Biochemist: The target is a Mop domain-containing protein from Campylobacterales, possibly just one domain of it.

Target sequence: MNRLKGTVTAISHSGELSLVDVACEGTSLSAFVLEAPEQAPFIRIGNDVWILFKETEVSIAKDFSGELSLRNRFESRITKIRTGELLTELTLDFNGTSIVSIISRRSSDRMGLKVGDQVTGLVKANEITLMEAG

Starting antibody Fv: VH: QVELVQSGAEVKKPGESLKISCKGSGYSFTQSTIGWVRQAPGKGLEWMGIIHPGKSWTRYSPSFQGQVTISADKSISTAYLQWSSLKASDTAMYYCATVDYHSLTLDYWGQGTLVTVSS VL: DIALTQPASVSGSPGQSITISCTGTSSDIGKNNFISWYQQHPGKAPKLMIYDVSSRPSGVSNRFSGSKSGNTASLTISGLQAEDEADYYCSSVGSNYLTTVFGGGTKLTVL

Predicted structure:
């Protein structure tokens, strides 16, 4: 589980669904929250939160241009690669913070990923969980 | 289509109170943040503070904390900047602007309100 | 307090390229992607020209480009035109991401 610390900068509502914007390591992230306010009272503008997302939900783009619906983008450098039979685990340096991505080995081999590569980690807003920090 | 319309220029004397306004249209006022920026004659831009009208939340620059009041009236989509006792050093152009949630930039600006404080 | 340092003035001739620098700390610039540039003509409100270090809003000419290296952000204007004569401000956010900081401004003169 990846865990980053951020600050809530905006909250937009539509019924029970909220879109929460969080600033993290000099980058803007967004998360969908489907919770009653009393279950997440810590989501307030100016509050610190933990930003959680699974390693398997971090997609990798390299040298890509175009439009993507994935809202959360982590411009990063690969610092470690660990390959198994079917999966490749990538450790990314995102502005001094580590993020882990797990992708298929076929993908990492086809993309020619190596330590030192500049890549974009990608996570959909619905795959992020926010938790109270402190 | 986003538009911020500010109140007209003001000429005041030291010690007087003043409240200037910024009316927004073309966007969700209650789900948006409005910033205030000061520019003294011939000088640069100074961030004064922001308000989120829907959450009744404000933040001030340390340089302006306790010196001005930022408020809003959601029913008429209007933000305010207010002084209880003006000083000659408050002579400046005052801008309101919307804050973009993604880039945290001031993306739409009002036309400005010139405040002149002199004896 | 956060301080962003810009040159007081720069100048160029029509058709040339010029660059305006904006220097801060690692937290203000180096590790911060909330960097923007504003253009202000005399008597007018500022206009957003660059956000997120290098992105242009719709309607802003591709003659304007932004970048950063280390703790210095740069605005580059290519194919300089008379109407580019204005004041230019860089901006960043404070460590809490809820406060905005402006550079001191740079007056661009087109000769």

Where does the antibody sit?

Structural biologist: On a patch of strands and loops, mainly target residues 7 to 13 and 21 to 28, plus Ile45. H: and L: mark the antibody's heavy and light chains, each numbered sequentially; unprefixed residues are the target's. All structures and outcomes here are computed, not measured.

Biochemist: Does H:Gln31 to Asn make a stronger or a weaker binder than the start?

Structural biologist: A stronger one, by prediction, so it is kept. The shorter CDR-H1 amide retains the packing on Ser12 and the hydrogen bond to the His13 backbone, and now rests against His13 too. H:His52 gains a hydrogen bond to the Ile11 backbone and the H:Tyr101 backbone gains one to Ser28, although H:His102 stops packing there. Shortening may let the heavy chain settle closer.

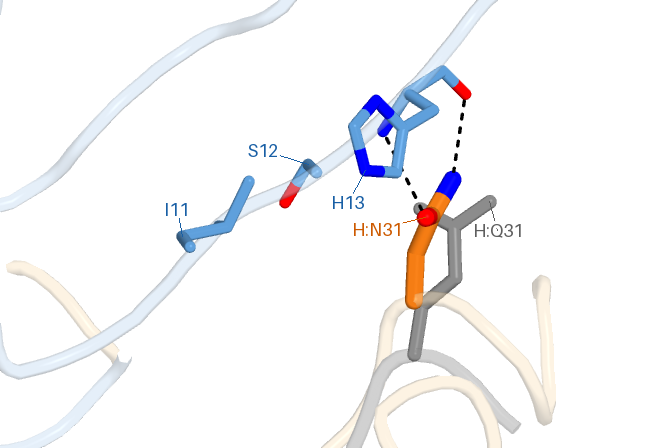
H:Gln31 to Asn near Ile11, Ser12 and His13, with the old side chain gray, the new one orange and target residues blue. Here and below, any dashes link polar atoms that lie close in one sampled model; the discussion ignores those that don't recur across predictions.

Biochemist: How do H:Asn31 to Asp, L:Asn32 to Gly and L:Tyr97 to Leu affect recognition?

Structural biologist: Predicted recognition suffers badly, leaving no reliable model of the complex. Leucine cannot make the hydrogen bond from L:Tyr97, in CDR-L3, to the Gly26 backbone. Aspartate removes an amide donor near His13, and glycine may loosen CDR-L1. Any of these could be responsible.

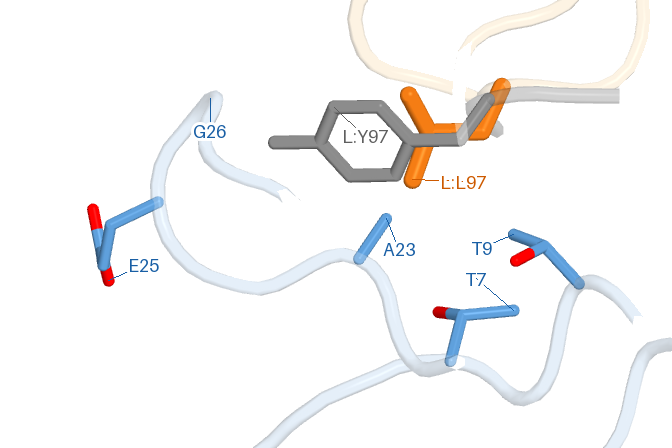
L:Tyr97 to Leu, overlaid on the earlier pose near Ala23 and Gly26.

Biochemist: What follows from H:Asn31 to Ser, H:Tyr101 to Ile and L:Asn32 to Tyr?

Structural biologist: Computed binding becomes much weaker, and the antibody's placement is uncertain. The H:Tyr101 ring in CDR-H3 lies against Ala10 and Asp21, where branched isoleucine may fit poorly, but its effect cannot be separated from the others.

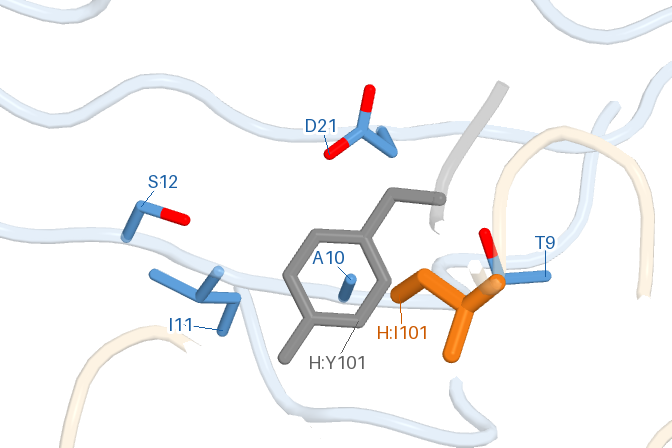
H:Tyr101 to Ile, overlaid on the earlier pose near Ala10 and Asp21.

Biochemist: What's the verdict on L:Asn32 to Pro?

Structural biologist: Neutral in the prediction, and it is not kept. The asparagine only grazes Gly26, and proline makes no lasting contact. L:Asn33 loses its backbone bond to Gly26 and L:Phe34 its contact with Ala23, while L:Tyr97 shifts its hydrogen bond from Gly26 to the Glu25 backbone, perhaps compensating.

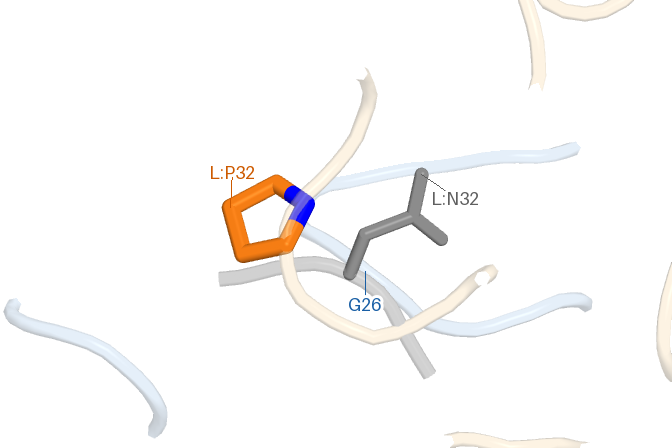
L:Asn32 to Pro beside Gly26.

Biochemist: Where does L:Phe34 to Tyr land relative to the best design so far?

Structural biologist: Far below it, as modelled. This CDR-L1 phenylalanine covers Ala23, Gly26, Thr27 and Ser28. An added hydroxyl may be hard to accommodate in this particular design, but there is no trustworthy structure to show why.

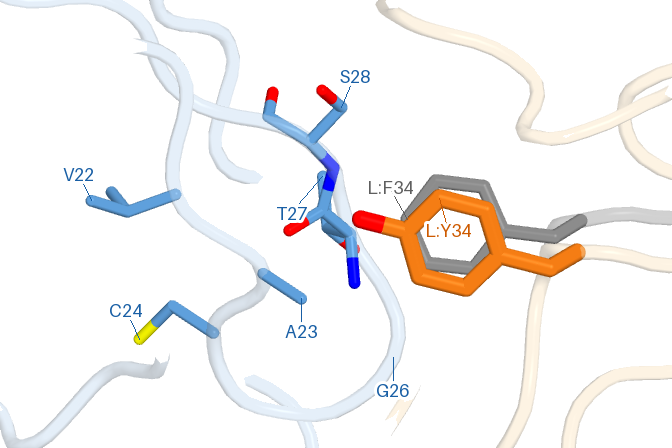
L:Phe34 to Tyr near Ala23, Gly26, Thr27 and Ser28.

Biochemist: Stronger or weaker with H:Leu104 to Lys, L:Asn33 to Ile and L:Tyr97 to His?

Structural biologist: Much weaker, by prediction, with no dependable binding geometry. Lysine puts a charge where leucine brushes Thr9, isoleucine could distort the backbone bonded to Gly26, and histidine shortens the ring system lying on Ala23. The cause stays unresolved.

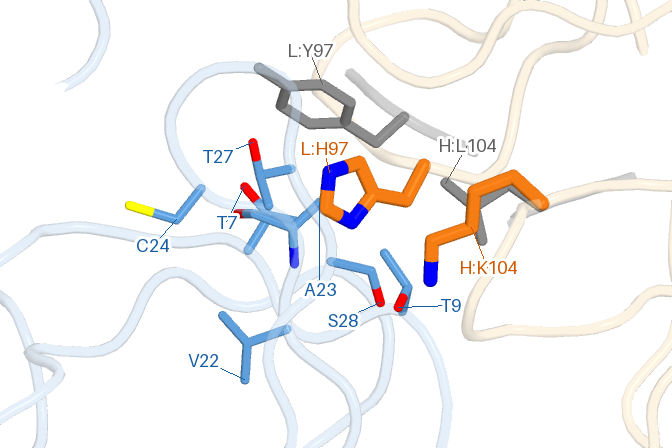
L:Tyr97 to His and H:Leu104 to Lys, overlaid on the earlier pose near Thr9 and Ala23.

Biochemist: Help me understand the effect of H:Asn31 to Gln, H:Tyr101 to Thr and L:Phe34 to Leu.

Structural biologist: Recognition is expected to suffer greatly, and the new contacts are unclear. This round undoes the earlier gain and removes two aromatic rings, one against Ala10 and Asp21, the other against the patch around Gly26. The losses plausibly add up.

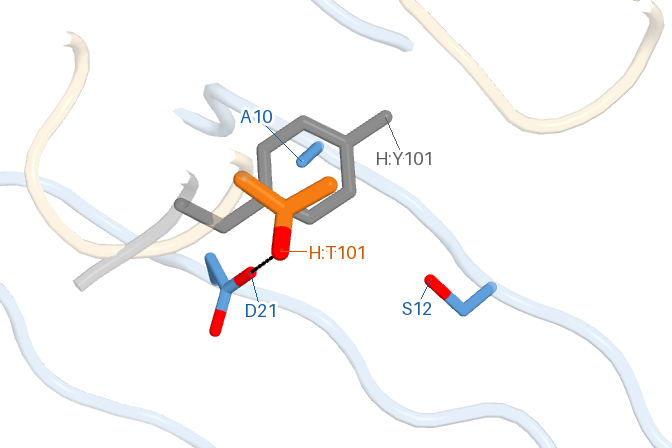
H:Tyr101 to Thr near Ala10, Ser12 and Asp21.

Biochemist: What consequence does L:Asn33 to Tyr have?

Structural biologist: Predicted binding weakens sharply, and no convincing arrangement emerges. The asparagine bonds to Gly26 backbone to backbone, which tyrosine could also do in principle, so that contact alone doesn't explain it. Perhaps the rigid ring displaces the loop.

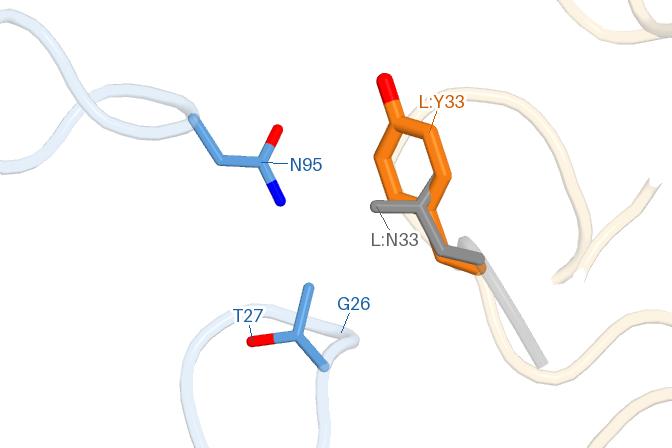
L:Asn33 to Tyr near Gly26, Thr27 and Asn95.

Biochemist: And the verdict on H:Tyr101 to His?

Structural biologist: Favourable: computed binding improves, and it joins H:Asn31 in the best design so far. Histidine stays on Ala10 but gives up Asp21 and the backbone bond to Ser28. Meanwhile H:His102 regains its packing on Ser28, and L:Leu98 reaches Gly46. A smaller flat ring may let the other residues seat better.

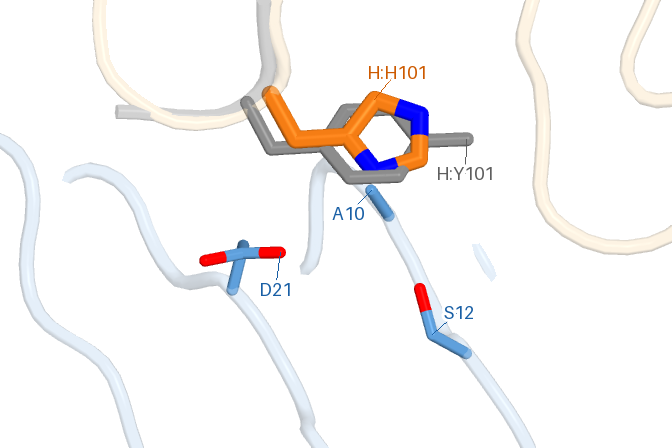
H:Tyr101 to His near Ala10, Ser12 and Asp21.

Biochemist: Where do H:His52 to Phe, L:Tyr97 to Glu and L:Leu98 to Met land together?

Structural biologist: Below that design in predicted binding. Phenylalanine touches Ile11 and Ile45 but cannot make histidine's hydrogen bond to the Ile11 backbone. Glutamate loses tyrosine's hold on Ala23 and Gly26, and methionine keeps Thr9 but not Gly46. At Ile45, the H:Lys55 packing and the H:Trp57 hydrogen bond also go, so several losses may share the blame.

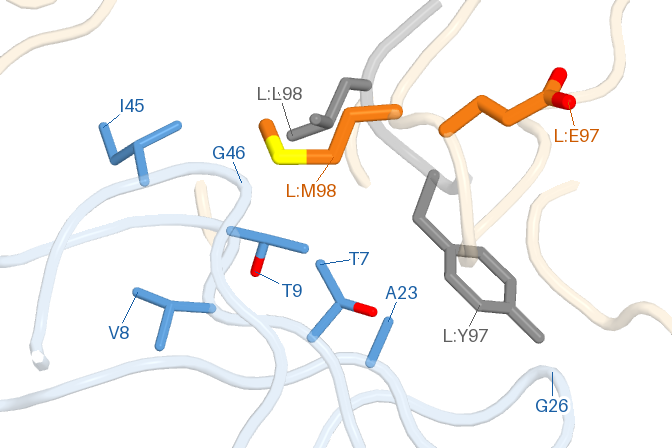
L:Leu98 to Met and L:Tyr97 to Glu near Thr9, Ala23, Gly26 and Gly46.

Biochemist: Is the L:Ser55 to Asn variant stronger or weaker?

Structural biologist: Neither; it is predicted to bind equivalently, and serine stays. Neither residue steadily engages the target from this CDR-L2 position.

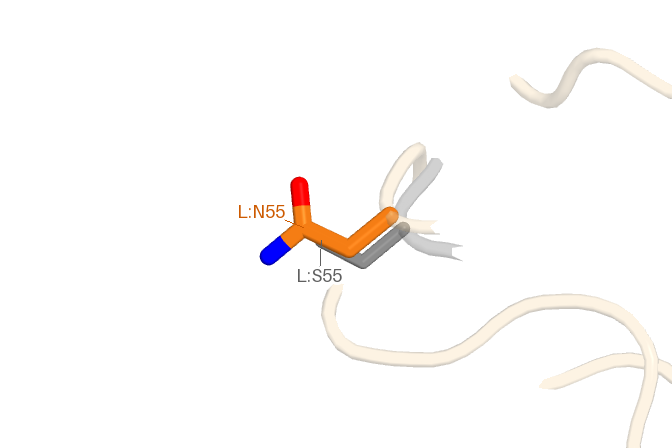
L:Ser55 to Asn, with no target residue close enough to draw.

Biochemist: How does recognition respond to H:Asn31 to Arg, L:Asn33 to Gln and L:Tyr97 to Gln?

Structural biologist: It suffers heavily in the prediction, and the complex cannot be modelled with confidence. Arginine may crowd Ser12 and His13, while the glutamines lengthen one side chain beside Gly26 and remove the ring against Ala23. No single mutation is isolated.

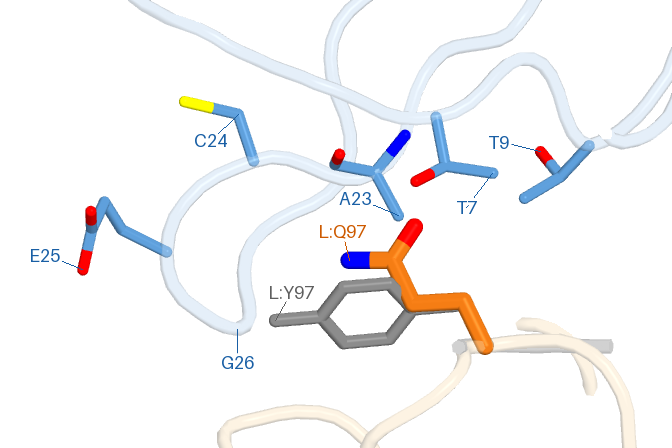
L:Tyr97 to Gln, overlaid on the earlier pose near Ala23 and Gly26.

Biochemist: What does H:Trp57 to Phe do to binding?

Structural biologist: Essentially nothing, as computed, so tryptophan stays. The smaller CDR-H2 ring still leans on Ile45, though the hydrogen bond to that backbone disappears and L:Leu98 leaves Gly46. Packing seems to matter more here than the bond.

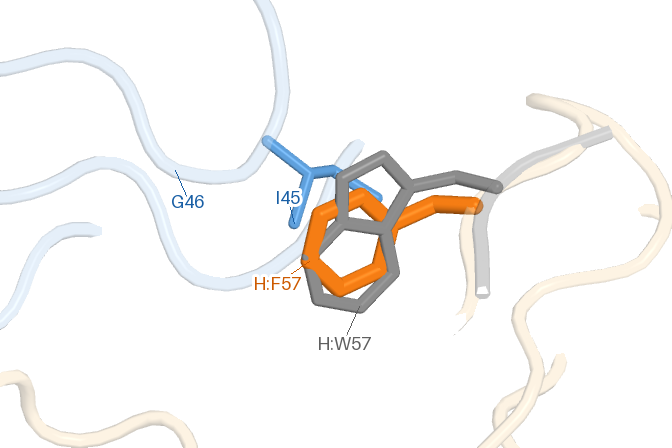
H:Trp57 to Phe near Ile45 and Gly46.

Biochemist: What's the verdict on H:Lys55 to Glu, H:Trp57 to Tyr and H:Thr105 to Ala?

Structural biologist: Favourable: predicted binding improves, and all three are carried forward. Glutamate, like lysine, lies against Ile11 and Ile45 and hydrogen-bonds to His13, which may prefer a carboxylate partner. Tyrosine keeps the Ile45 packing without the backbone bond, and H:105 has no stable contact either way. L:Asn33 adds a hydrogen bond to the Gly26 backbone, and L:Leu98 trades Gly46 for Ile45. The credit belongs to the set.

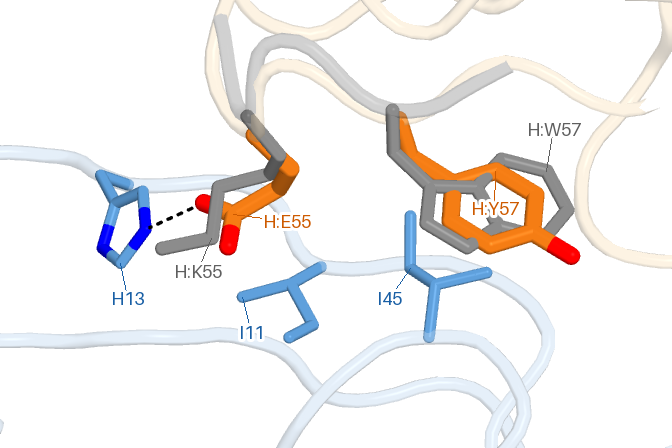
H:Lys55 to Glu and H:Trp57 to Tyr near Ile11, His13 and Ile45.

Biochemist: Where does L:Phe34 to Tyr land when made in this design?

Structural biologist: On par, by prediction, so phenylalanine stays. Tyrosine covers the same patch and adds hydrogen bonds to the Thr27 and Ser28 backbones, which may only repay the cost of taking its hydroxyl out of water. Given its earlier large penalty, tolerance apparently depends on the rest of the antibody.

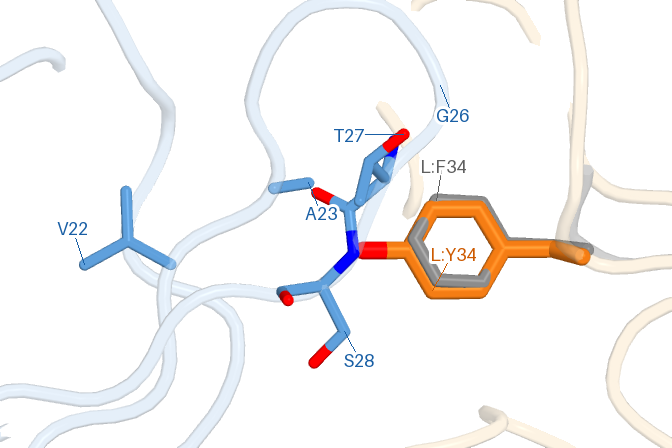
L:Phe34 to Tyr beside Ala23, Gly26, Thr27 and Ser28.

Biochemist: Does L:Asn33 to Arg give a stronger or a weaker binder?

Structural biologist: Neither; modelled binding is about equal, and asparagine stays. Arginine loses the side-chain hydrogen bonds to Gly26 and Thr27 but preserves the backbone pairing with Gly26, suggesting those extra bonds are dispensable.

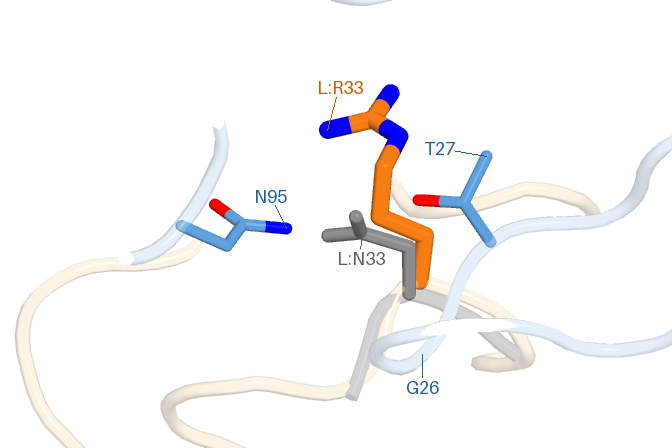
L:Asn33 to Arg near Gly26, Thr27 and Asn95.

Biochemist: Which design is best overall?

Structural biologist: The one carrying H:Asn31, H:Glu55, H:Tyr57, H:His101 and H:Ala105, with the light chain unchanged. It is predicted to bind far better than the start, with a confidently modelled interface.

Its sequence: VH: QVELVQSGAEVKKPGESLKISCKGSGYSFTNSTIGWVRQAPGKGLEWMGIIHPGESYTRYSPSFQGQVTISADKSISTAYLQWSSLKASDTAMYYCATVDHHSLALDYWGQGTLVTVSS VL: DIALTQPASVSGSPGQSITISCTGTSSDIGKNNFISWYQQHPGKAPKLMIYDVSSRPSGVSNRFSGSKSGNTASLTISGLQAEDEADYYCSSVGSNYLTTVFGGGTKLTVL

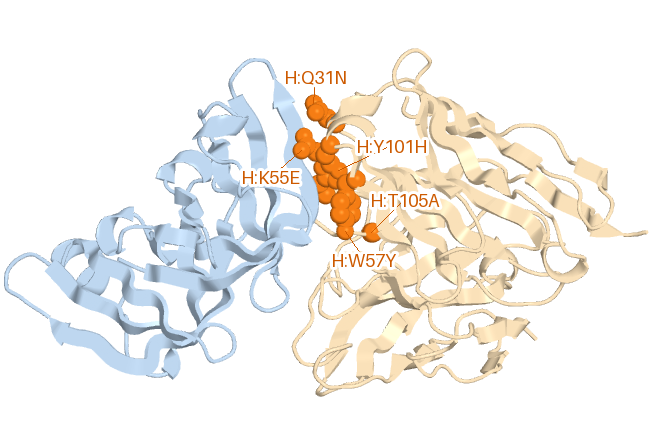
The whole final complex, with the target pale blue, the binder pale orange and side chains that differ from the start as orange spheres.

Biochemist: So what does this target want from a binder?

Structural biologist: On the heavy chain, the predictions favour a short amide at H:31 against Ser12 and His13, and compact histidines at H:101 and H:102 against Ala10 and Ser28. Around Ile11, His13 and Ile45, they favour a hydrogen-bonding H:His52, an aromatic ring at H:57 and, as part of a combination, H:Glu55. On the light chain, they favour L:Phe34 and L:Tyr97 over Ala23 and Gly26, the L:Asn33 backbone paired with Gly26, and L:Leu98 on Thr9 and Ile45.

They argue against tyrosine at L:33 and make it a gamble at L:34. Replacing L:Tyr97 or removing the ring at H:101 also looks risky, though that evidence comes only from combined mutations. Extra hydrogen bonds alone do not guarantee better predicted binding.